# Variants of a minibinder against CcmA

The target is the cell shape determination protein CcmA from Xanthomonadaceae.

Target sequence: MFKNKPNLPEGQVDTLIGPQVVIHGDLHFSGGLYVEGRVVGKVHAEDGAKAVLTLADGGSVEGEIRAPVVVINGRVEGDVHSGERLELAPKARVDGNVYYKVVEMAAGSRLSGRLLHVESAAQAAELPDGDERVDFASVVG

Starting binder sequence: GSMSATLPEYGISIKATIKDKGDEPPSMKLEPKGPVDSPEAFKKFPELVDMFLKAFEDYVKANQ

The predicted pose of the binder on its target:
């Protein structure tokens, strides 16, 4: 039985949602949020707050994610709005549209949906004209 | 290794950097820059992203 968190991400973790937690409802947070469990609802950083959401391998969100920094190692079913930086780790699976400013995608990650640059997406919202999909299936193991 | 590309022909650029240390799965970082208040930039970003994604896919397959 391990007492400490031997393989948790480096950096500040202010809130930990353990792997046995299931939340039906919305989360509003600031600072570092690390999710190992399942959230069915929105995960929204407070406006103007410094916030980092890290979704662990094995964790999931079914709903909208909105935060400046988002690091995904698990599964998202819904849209992701990342205002500063998005990272898709090798096991990341996102089914939805991703609104990003800077994105890093590891080999093995999968996105089924659109990758939309934040500033361009604001203009596109005035002209919602069709779907363009991004699919990395051939780079995933 | 690391790679970067700029496509200025549409008044936009995307810096694409591939990181491949050999001990970890490779990754690609996309940093768009340029005039983002243009409808043409909106149409071109997905096309540029798809181009870089296909190049990254080819890189990964060739170096696995």
């Amino acid at each position: 039985m391990f007492k400490n968190k031997p393989n948790l991400p480096e950096g500040q973790v202010d809130t930990l949602i353990g792997p046995q937690v299931v939340i039906h409802g919305d989360l509003h947070f600031s600072g570092g949020l690390y999710v190992e469990g399942r959230v069915v609802g929105k995960v929204h950083a407070e406006d103007g707050a410094k916030a980092v959401l890290t979704l662990a391998d094995g964790g999931s969100v079914e709903g909208e994610i909105r935060a400046p920094v988002v690091v995904i190692n698990g599964r998202v079913e819904g849209d992701v709005h990342s205002g500063e930086r998005l990272e898709l780790a090798p096991k990341a699976r996102v089914d939805g549209n991703v609104y990003y400013k800077v994105v890093e995608m590891a080999a093995g990650s999968r996105l089924s949906g659109r990758l939309l640059h934040v500033e361009s997406a604001a203009q596109a919202a005035e002209l919602p004209d069709g779907d363009e999909r991004v699919d990395f299936a051939s780079v995933v193991g | 290794g690391s790679m970067s590309a700029t496509l200025p022909e549409y008044g936009i650029s995307i810096k694409a950097t591939i990181k491949d240390k050999g001990d970890e799965p490779p990754s690609m970082k996309l940093e768009p820059k340029g005039p983002v208040d243009s409808p043409e930039a909106f149409k071109k970003f997905p096309e540029l992203v798809d181009m870089f994604l296909k190049a990254f896919e080819d890189y990964v397959k060739a170096n696995q």

All structures and outcomes here are computed predictions, and none comes from a measurement.

## 1. Variant P26I

The starting binder is the first template, the design on which replacements are made. P26I changes a loop proline that rests against target Ala107 and shares a backbone hydrogen bond with it. When this replacement is introduced, predicted binding holds steady, and the template is kept.

The binder shifts and loses the packing against Ala107, but the hydrogen bond survives. The backbone may matter more here than the proline ring.

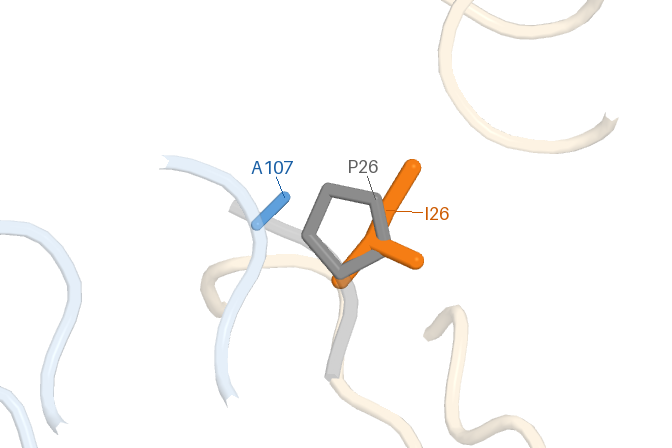
P26I beside target Ala107, with the old side chain in gray, the new one in orange and the target residue in blue. Throughout, dashed lines are the polar contacts of just the one model drawn; the discussion ignores those that don't recur across predictions.

## 2. Variant I14M

Ile14, in the binder's second strand, has no lasting contact with the target. If I14M is made, the variant is predicted to outperform the template as a binder, so it becomes the new template.

Met14 only grazes target Tyr100, but the binder repositions and its Phe42 meets target Leu127. The benefit of the flexible, unbranched side chain may therefore be indirect.

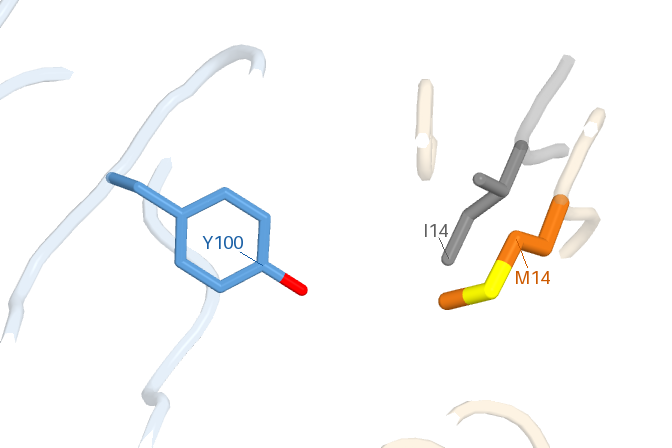
I14M beside target Tyr100.

## 3. Variant E31M

E31M removes a charge from the binder's third strand, where Glu31 lies against target Val102. Computed binding comes out about equal to that of the template, which keeps Glu31.

Methionine rests on the same valine despite a shift in the pose. Both side chains offer a stretch of hydrocarbon, and the charge appears unimportant.

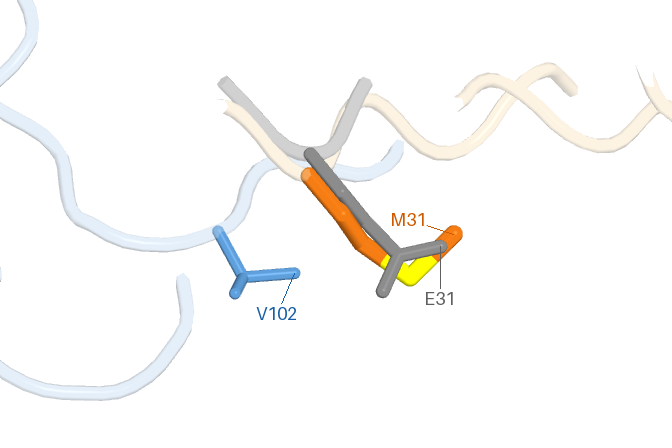
E31M beside target Val102.

## 4. Variant L30M with P32L

Both replacements fall in the binder's third strand. Leu30 pairs its backbone with target Val103 and contacts Val103 and Met105, while Pro32 sits against target Tyr100 and His117. With L30M and P32L, the modelled complex seems more loosely bound, and neither is kept.

In the shifted pose, Met30 holds Val103 but loses Met105, and Leu32 holds His117 but loses Tyr100. Binder Leu53 also parts from Met105. Reduced nonpolar packing is a likely cause, though this pair alone cannot assign the blame.

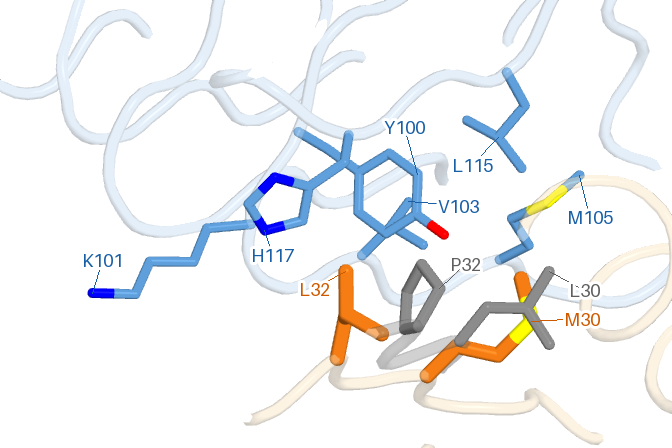
L30M and P32L among target Tyr100, Lys101, Val103, Met105, Leu115 and His117.

## 5. Variant G34D

G34D adds an acidic side chain to a binder loop, where Gly34 brushes target His117 and Glu119. The prediction is for much looser binding than the template's, so glycine stays.

The variant cannot be placed reliably on the target, leaving its contacts unknown. Aspartate might repel Glu119, or the loop might need backbone angles that only glycine adopts easily.

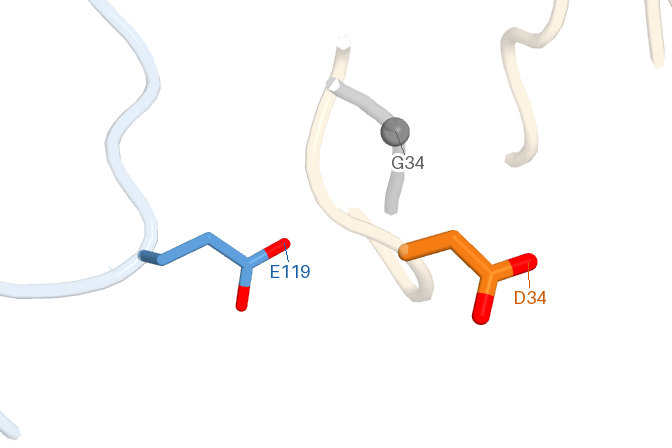
G34D near target Glu119, with the variant superimposed on the template's pose.

## 6. Variant M28Y with F56W

Binder Met28, in the third strand, makes a backbone hydrogen bond with target Met105, and Phe56, in the binder's helix, leans on target Ala107. When M28Y and F56W are introduced, predicted binding declines sharply. The template stands.

No dependable arrangement of the complex emerges. Both replacements add bulk and could crowd the paired strands, but their effects cannot be separated.

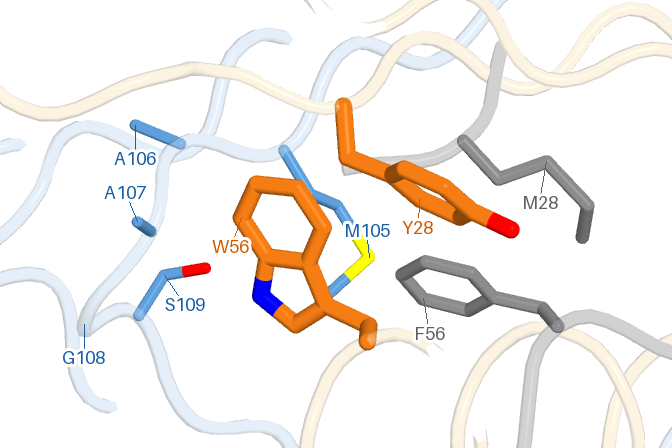
M28Y and F56W beside the target segment from Met105 to Ser109.

## 7. Variant P32A

P32A removes the binder's proline ring from its place against target Tyr100 and His117. If this replacement is made, the template is expected to be the better binder by far, and Pro32 is retained.

The variant's position on the target is uncertain. Alanine offers less surface to the aromatic rings and restrains the backbone less, and either difference could matter.

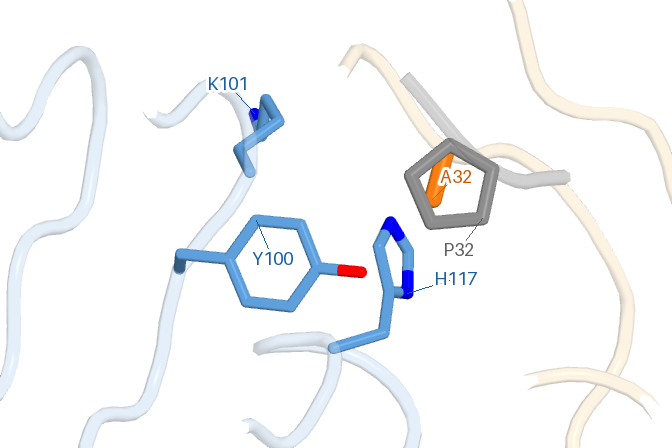
P32A near target Tyr100, Lys101 and His117.

## 8. Variant P32L

P32L, now alone, puts a larger nonpolar residue in place of the same proline beside target Tyr100 and His117. Computed binding comes out far weaker than for the template, which is unchanged.

Again there is no trustworthy pose. Since neither alanine nor leucine substitutes well, proline's shape and rigidity probably count for more than hydrophobicity. P32L could also account for the loss in variant 4, although why that pair suffers less is unclear.

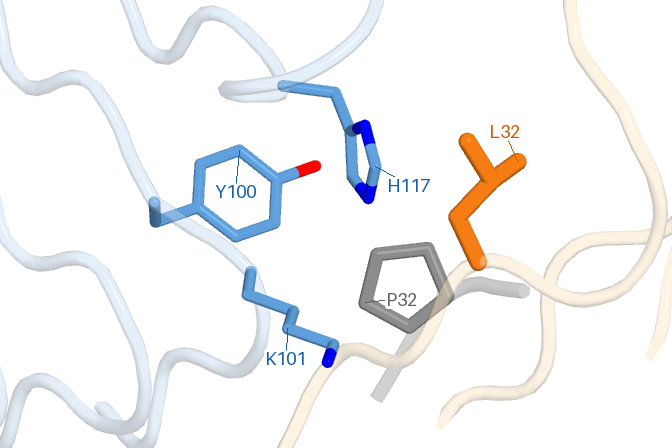
P32L near target Tyr100, Lys101 and His117.

## 9. Variant M28V with P46E

Binder Met28 pairs its backbone with target Met105, while Pro46, in the binder's helix, scarcely reaches target Glu132. With M28V and P46E, the modelled complex seems much more tightly bound. Both replacements enter the template.

The pose adjusts, and Val28 preserves the backbone bond. Glu46 forms a salt bridge with target Arg114 and lies against target Leu116. These new contacts are a plausible source of the gain, but valine also suits strands and removing proline can relieve a helix, so neither replacement takes sole credit.

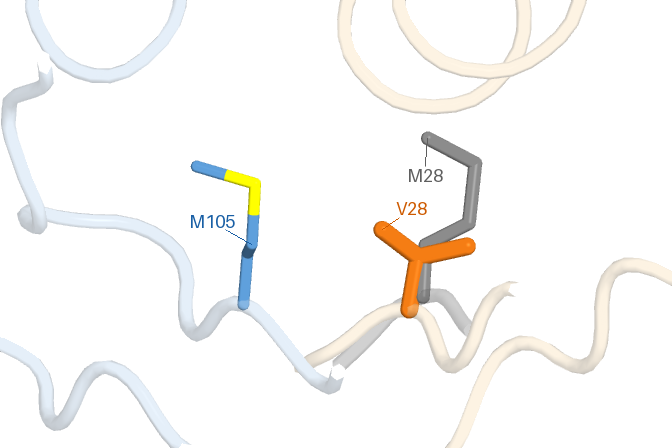
M28V beside target Met105.

## 10. Variant E31A with K61R

Binder Glu31 now only skims target Val102, and Lys61, in the helix, makes no persistent target contact. With E31A and K61R, predicted binding is probably indistinguishable from that of the template, which is retained.

The pose moves, but neither new residue engages the target. As in variant 3, position 31 appears tolerant.

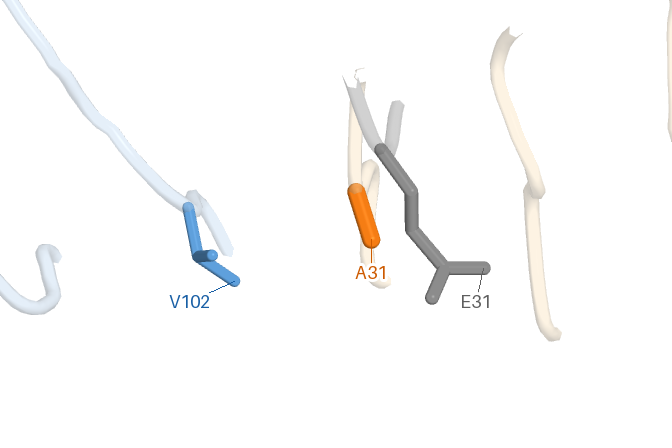
E31A beside target Val102.

## 11. Variant D37T with E46L

Asp37, in a binder loop, has no stable target partner in this template, whereas Glu46 engages target Arg114 and Leu116. When D37T and E46L are introduced, predicted binding falls steeply, and both are set aside.

Thr37 just reaches target Gln123, and Leu46 makes only glancing contact with target Leu115 and Leu116. Binder Val36 trades target His117 for Ser120. The missing salt bridge is the likeliest cause, though D37T may contribute.

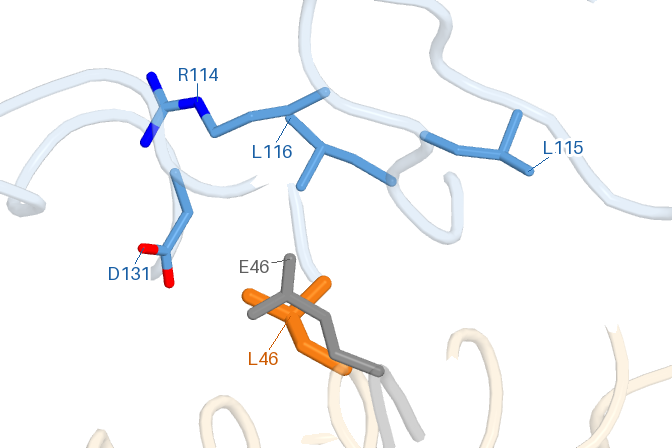
E46L among target Arg114, Leu115, Leu116 and Asp131.

## 12. Variant E46I

E46I changes only the binder glutamate that pairs with target Arg114 and rests on Leu116. If it goes ahead, the template is predicted to remain much the stronger binder, so Glu46 stays.

Isoleucine cannot form the salt bridge and hardly meets Leu116. Binder Val36 and Phe42 gain contact with target Ser120, and Phe42 with Ala124, without making up the loss. This single replacement supports a major role for the glutamate.

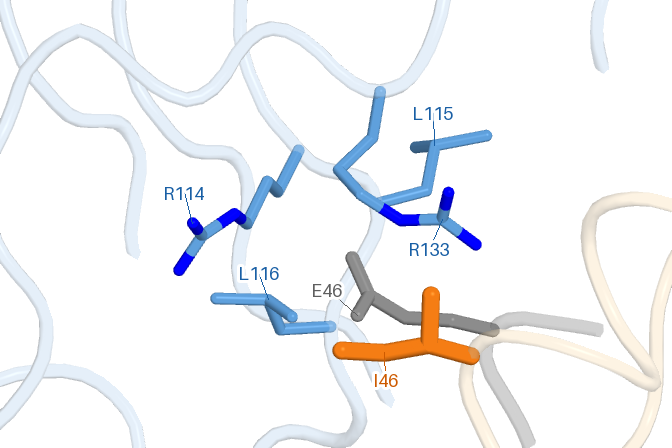
E46I among target Arg114, Leu115, Leu116 and Arg133.

## 13. Variant P35A

Pro35 lies in a binder loop, in faint contact with target Glu119. With P35A, computed binding comes out weaker than for the template, which keeps its proline.

Alanine touches Glu119 just as lightly, so the contacts do not explain the result. Proline may help hold the loop in shape.

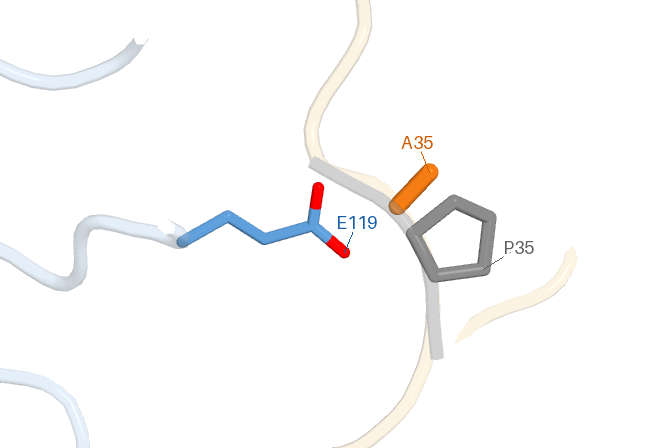
P35A beside target Glu119.

## 14. Variant K29Y with Q64F

Lys29, in the binder's third strand, lies across target Val102 and Glu104, while the binder's terminal Gln64 has no regular target contact. With K29Y and Q64F, the modelled complex seems less tightly bound, and neither is carried forward.

Tyr29 keeps the same neighbors and Phe64 finds no partner, but binder Val49 loses contact with target Leu115. Removing a positive charge near Glu104 may be costly, although the replacements are not tested separately.

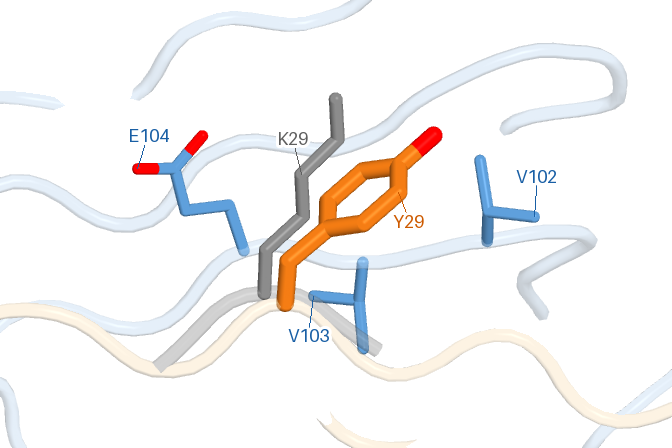
K29Y beside target Val102, Val103 and Glu104.

## 15. Variant V49S

V49S puts a small polar residue in the binder's helix, where Val49 contacts target Leu115. The prediction is for tighter binding, and this variant becomes the template.

Ser49 stays against Leu115 and adds a hydrogen bond to target Tyr100, while binder Phe56 gains contact with target Ala106. A hydroxyl probably suits this site because it finds a polar partner without giving up the existing packing.

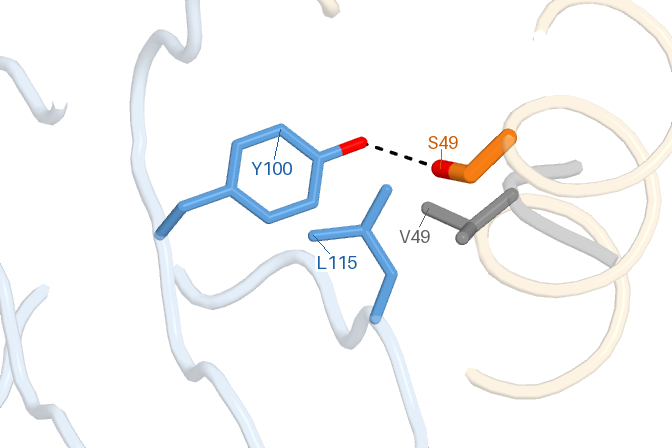
V49S beside target Tyr100 and Leu115.

## 16. Variant S27A with E46K

Ser27, in the binder's third strand, hydrogen-bonds to target Glu104 and sits against it and Ala106. Binder Glu46 engages target Arg114 and Leu116. When S27A and E46K are introduced, predicted binding declines, and the template is kept.

Ala27 retains the packing but not the hydrogen bond. Lys46 stays on Leu116 and pairs with target Glu132 instead of Arg114. Amid other rearrangements, binder Ser49 leaves target Tyr100 and Leu115. The new salt bridge may partly offset these losses, but each replacement's share is unknown.

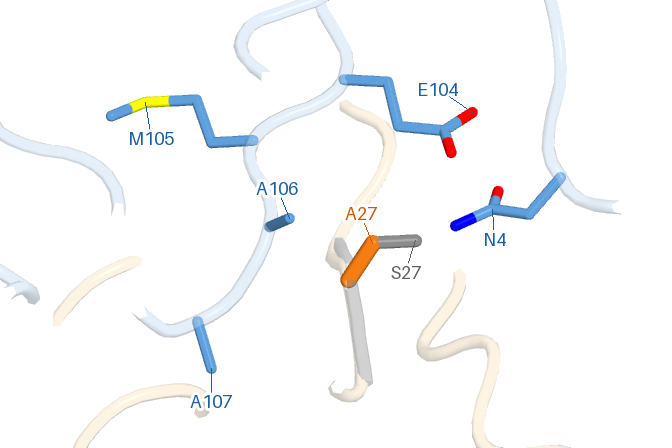
S27A near target Asn4 and Glu104 to Ala107, with the template superimposed on the variant's pose.

## 17. Variant M14F

M14F places an aromatic ring in the binder's second strand, where Met14 lightly touches target Tyr100. If it is made, the template is expected to be the better binder, so Met14 remains.

Phe14 also only grazes Tyr100, while the pose shifts and binder Ser49 loses its hold on target Tyr100 and Leu115. Methionine's flexibility may let it fit where both isoleucine and phenylalanine are more awkward.

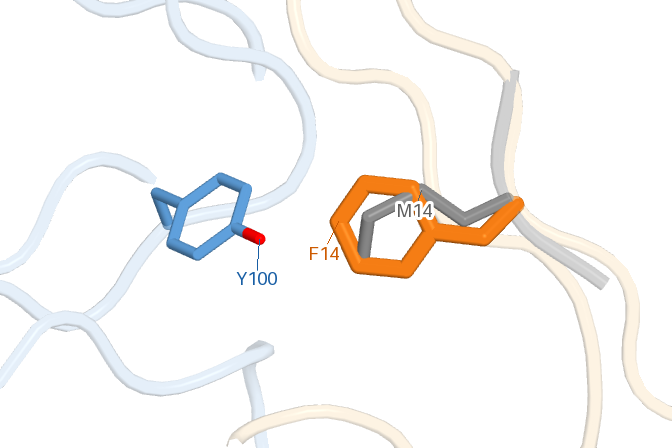
M14F beside target Tyr100, with the template superimposed on the variant's pose.

## 18. Variant L30Y

Binder Leu30 rests on target Val103 and shares a backbone hydrogen bond with it. With L30Y, computed binding comes out far weaker than for the template, and leucine is retained.

Tyr30 keeps those interactions and also reaches target Tyr100, Met105 and Leu115. However, binder Ser49 loses Tyr100 and Leu115, and binder Leu53 loses Met105. The large ring seems to win its contacts by displacing those of the helix.

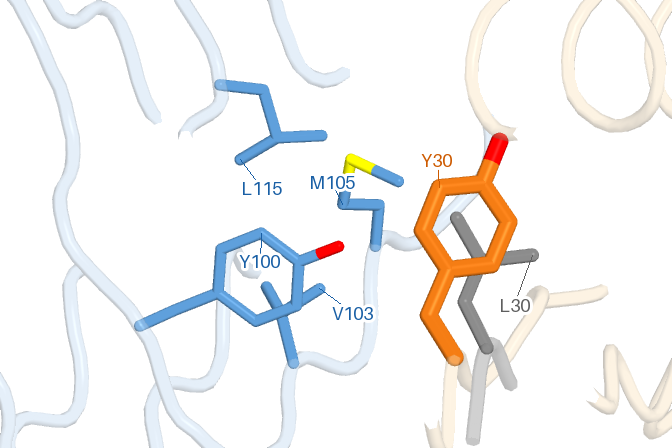
L30Y among target Tyr100, Val103, Met105 and Leu115.

## 19. Variant K29Q with F56Y

Binder Lys29 lies over target Val102 and Glu104, and binder Phe56 covers target Ala106 and Ala107. With K29Q and F56Y, the modelled complex seems much more loosely bound. Neither is adopted.

Gln29 keeps its neighbors and hydrogen-bonds to target Arg85, while Tyr56 exchanges its packing for a hydrogen bond to the Ala107 backbone. The shifted pose brings binder Lys19 near the similarly charged Arg85 and separates binder Ser49 from target Tyr100 and Leu115. These costs apparently outweigh the new bonds, though either replacement could be responsible.

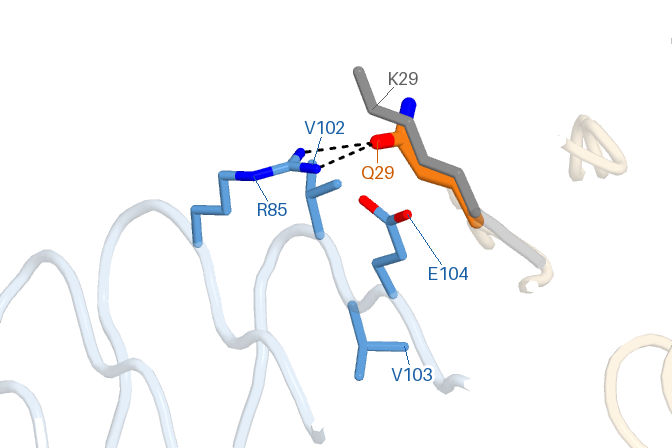
K29Q near target Arg85, Val102, Val103 and Glu104.

## What CcmA wants from a binder

The best design carries I14M, M28V, P46E and V49S, and is predicted to bind far better than the starting binder.

Final binder sequence: GSMSATLPEYGISMKATIKDKGDEPPSVKLEPKGPVDSPEAFKKFEELSDMFLKAFEDYVKANQ

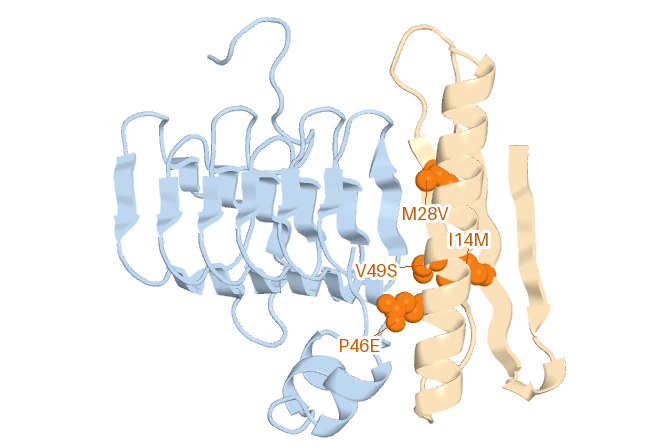
The final complex, with the target in pale blue, the binder in pale orange and side chains that differ from the start as orange spheres.

The predictions favor a binder that pairs with the target's strand, through backbone hydrogen bonds from binder positions 26, 28 and 30 to target Ala107, Met105 and Val103. Valine at 28 and leucine at 30 suit this stretch, followed by proline at 32 against target Tyr100 and His117. Binder Lys19, Ser27 and Lys29 surround target Glu104 with positive or hydrogen-bonding groups, although none is tested alone.

On the binder's helix, the predictions favor glutamate at 46 for target Arg114 and serine at 49 for target Tyr100. Nonpolar residues at 42, 45, 53, 56 and 60 complete that face. Toward the margins, methionine is preferred at 14, glycine at 34 and proline at 35, while positions 26 and 31 tolerate the replacements tried.

The changes to avoid, by these predictions, are replacing Pro32, putting aspartate at 34, making position 46 nonpolar, and adding aromatic bulk along the paired strand. A new contact is a doubtful gain when it displaces established ones.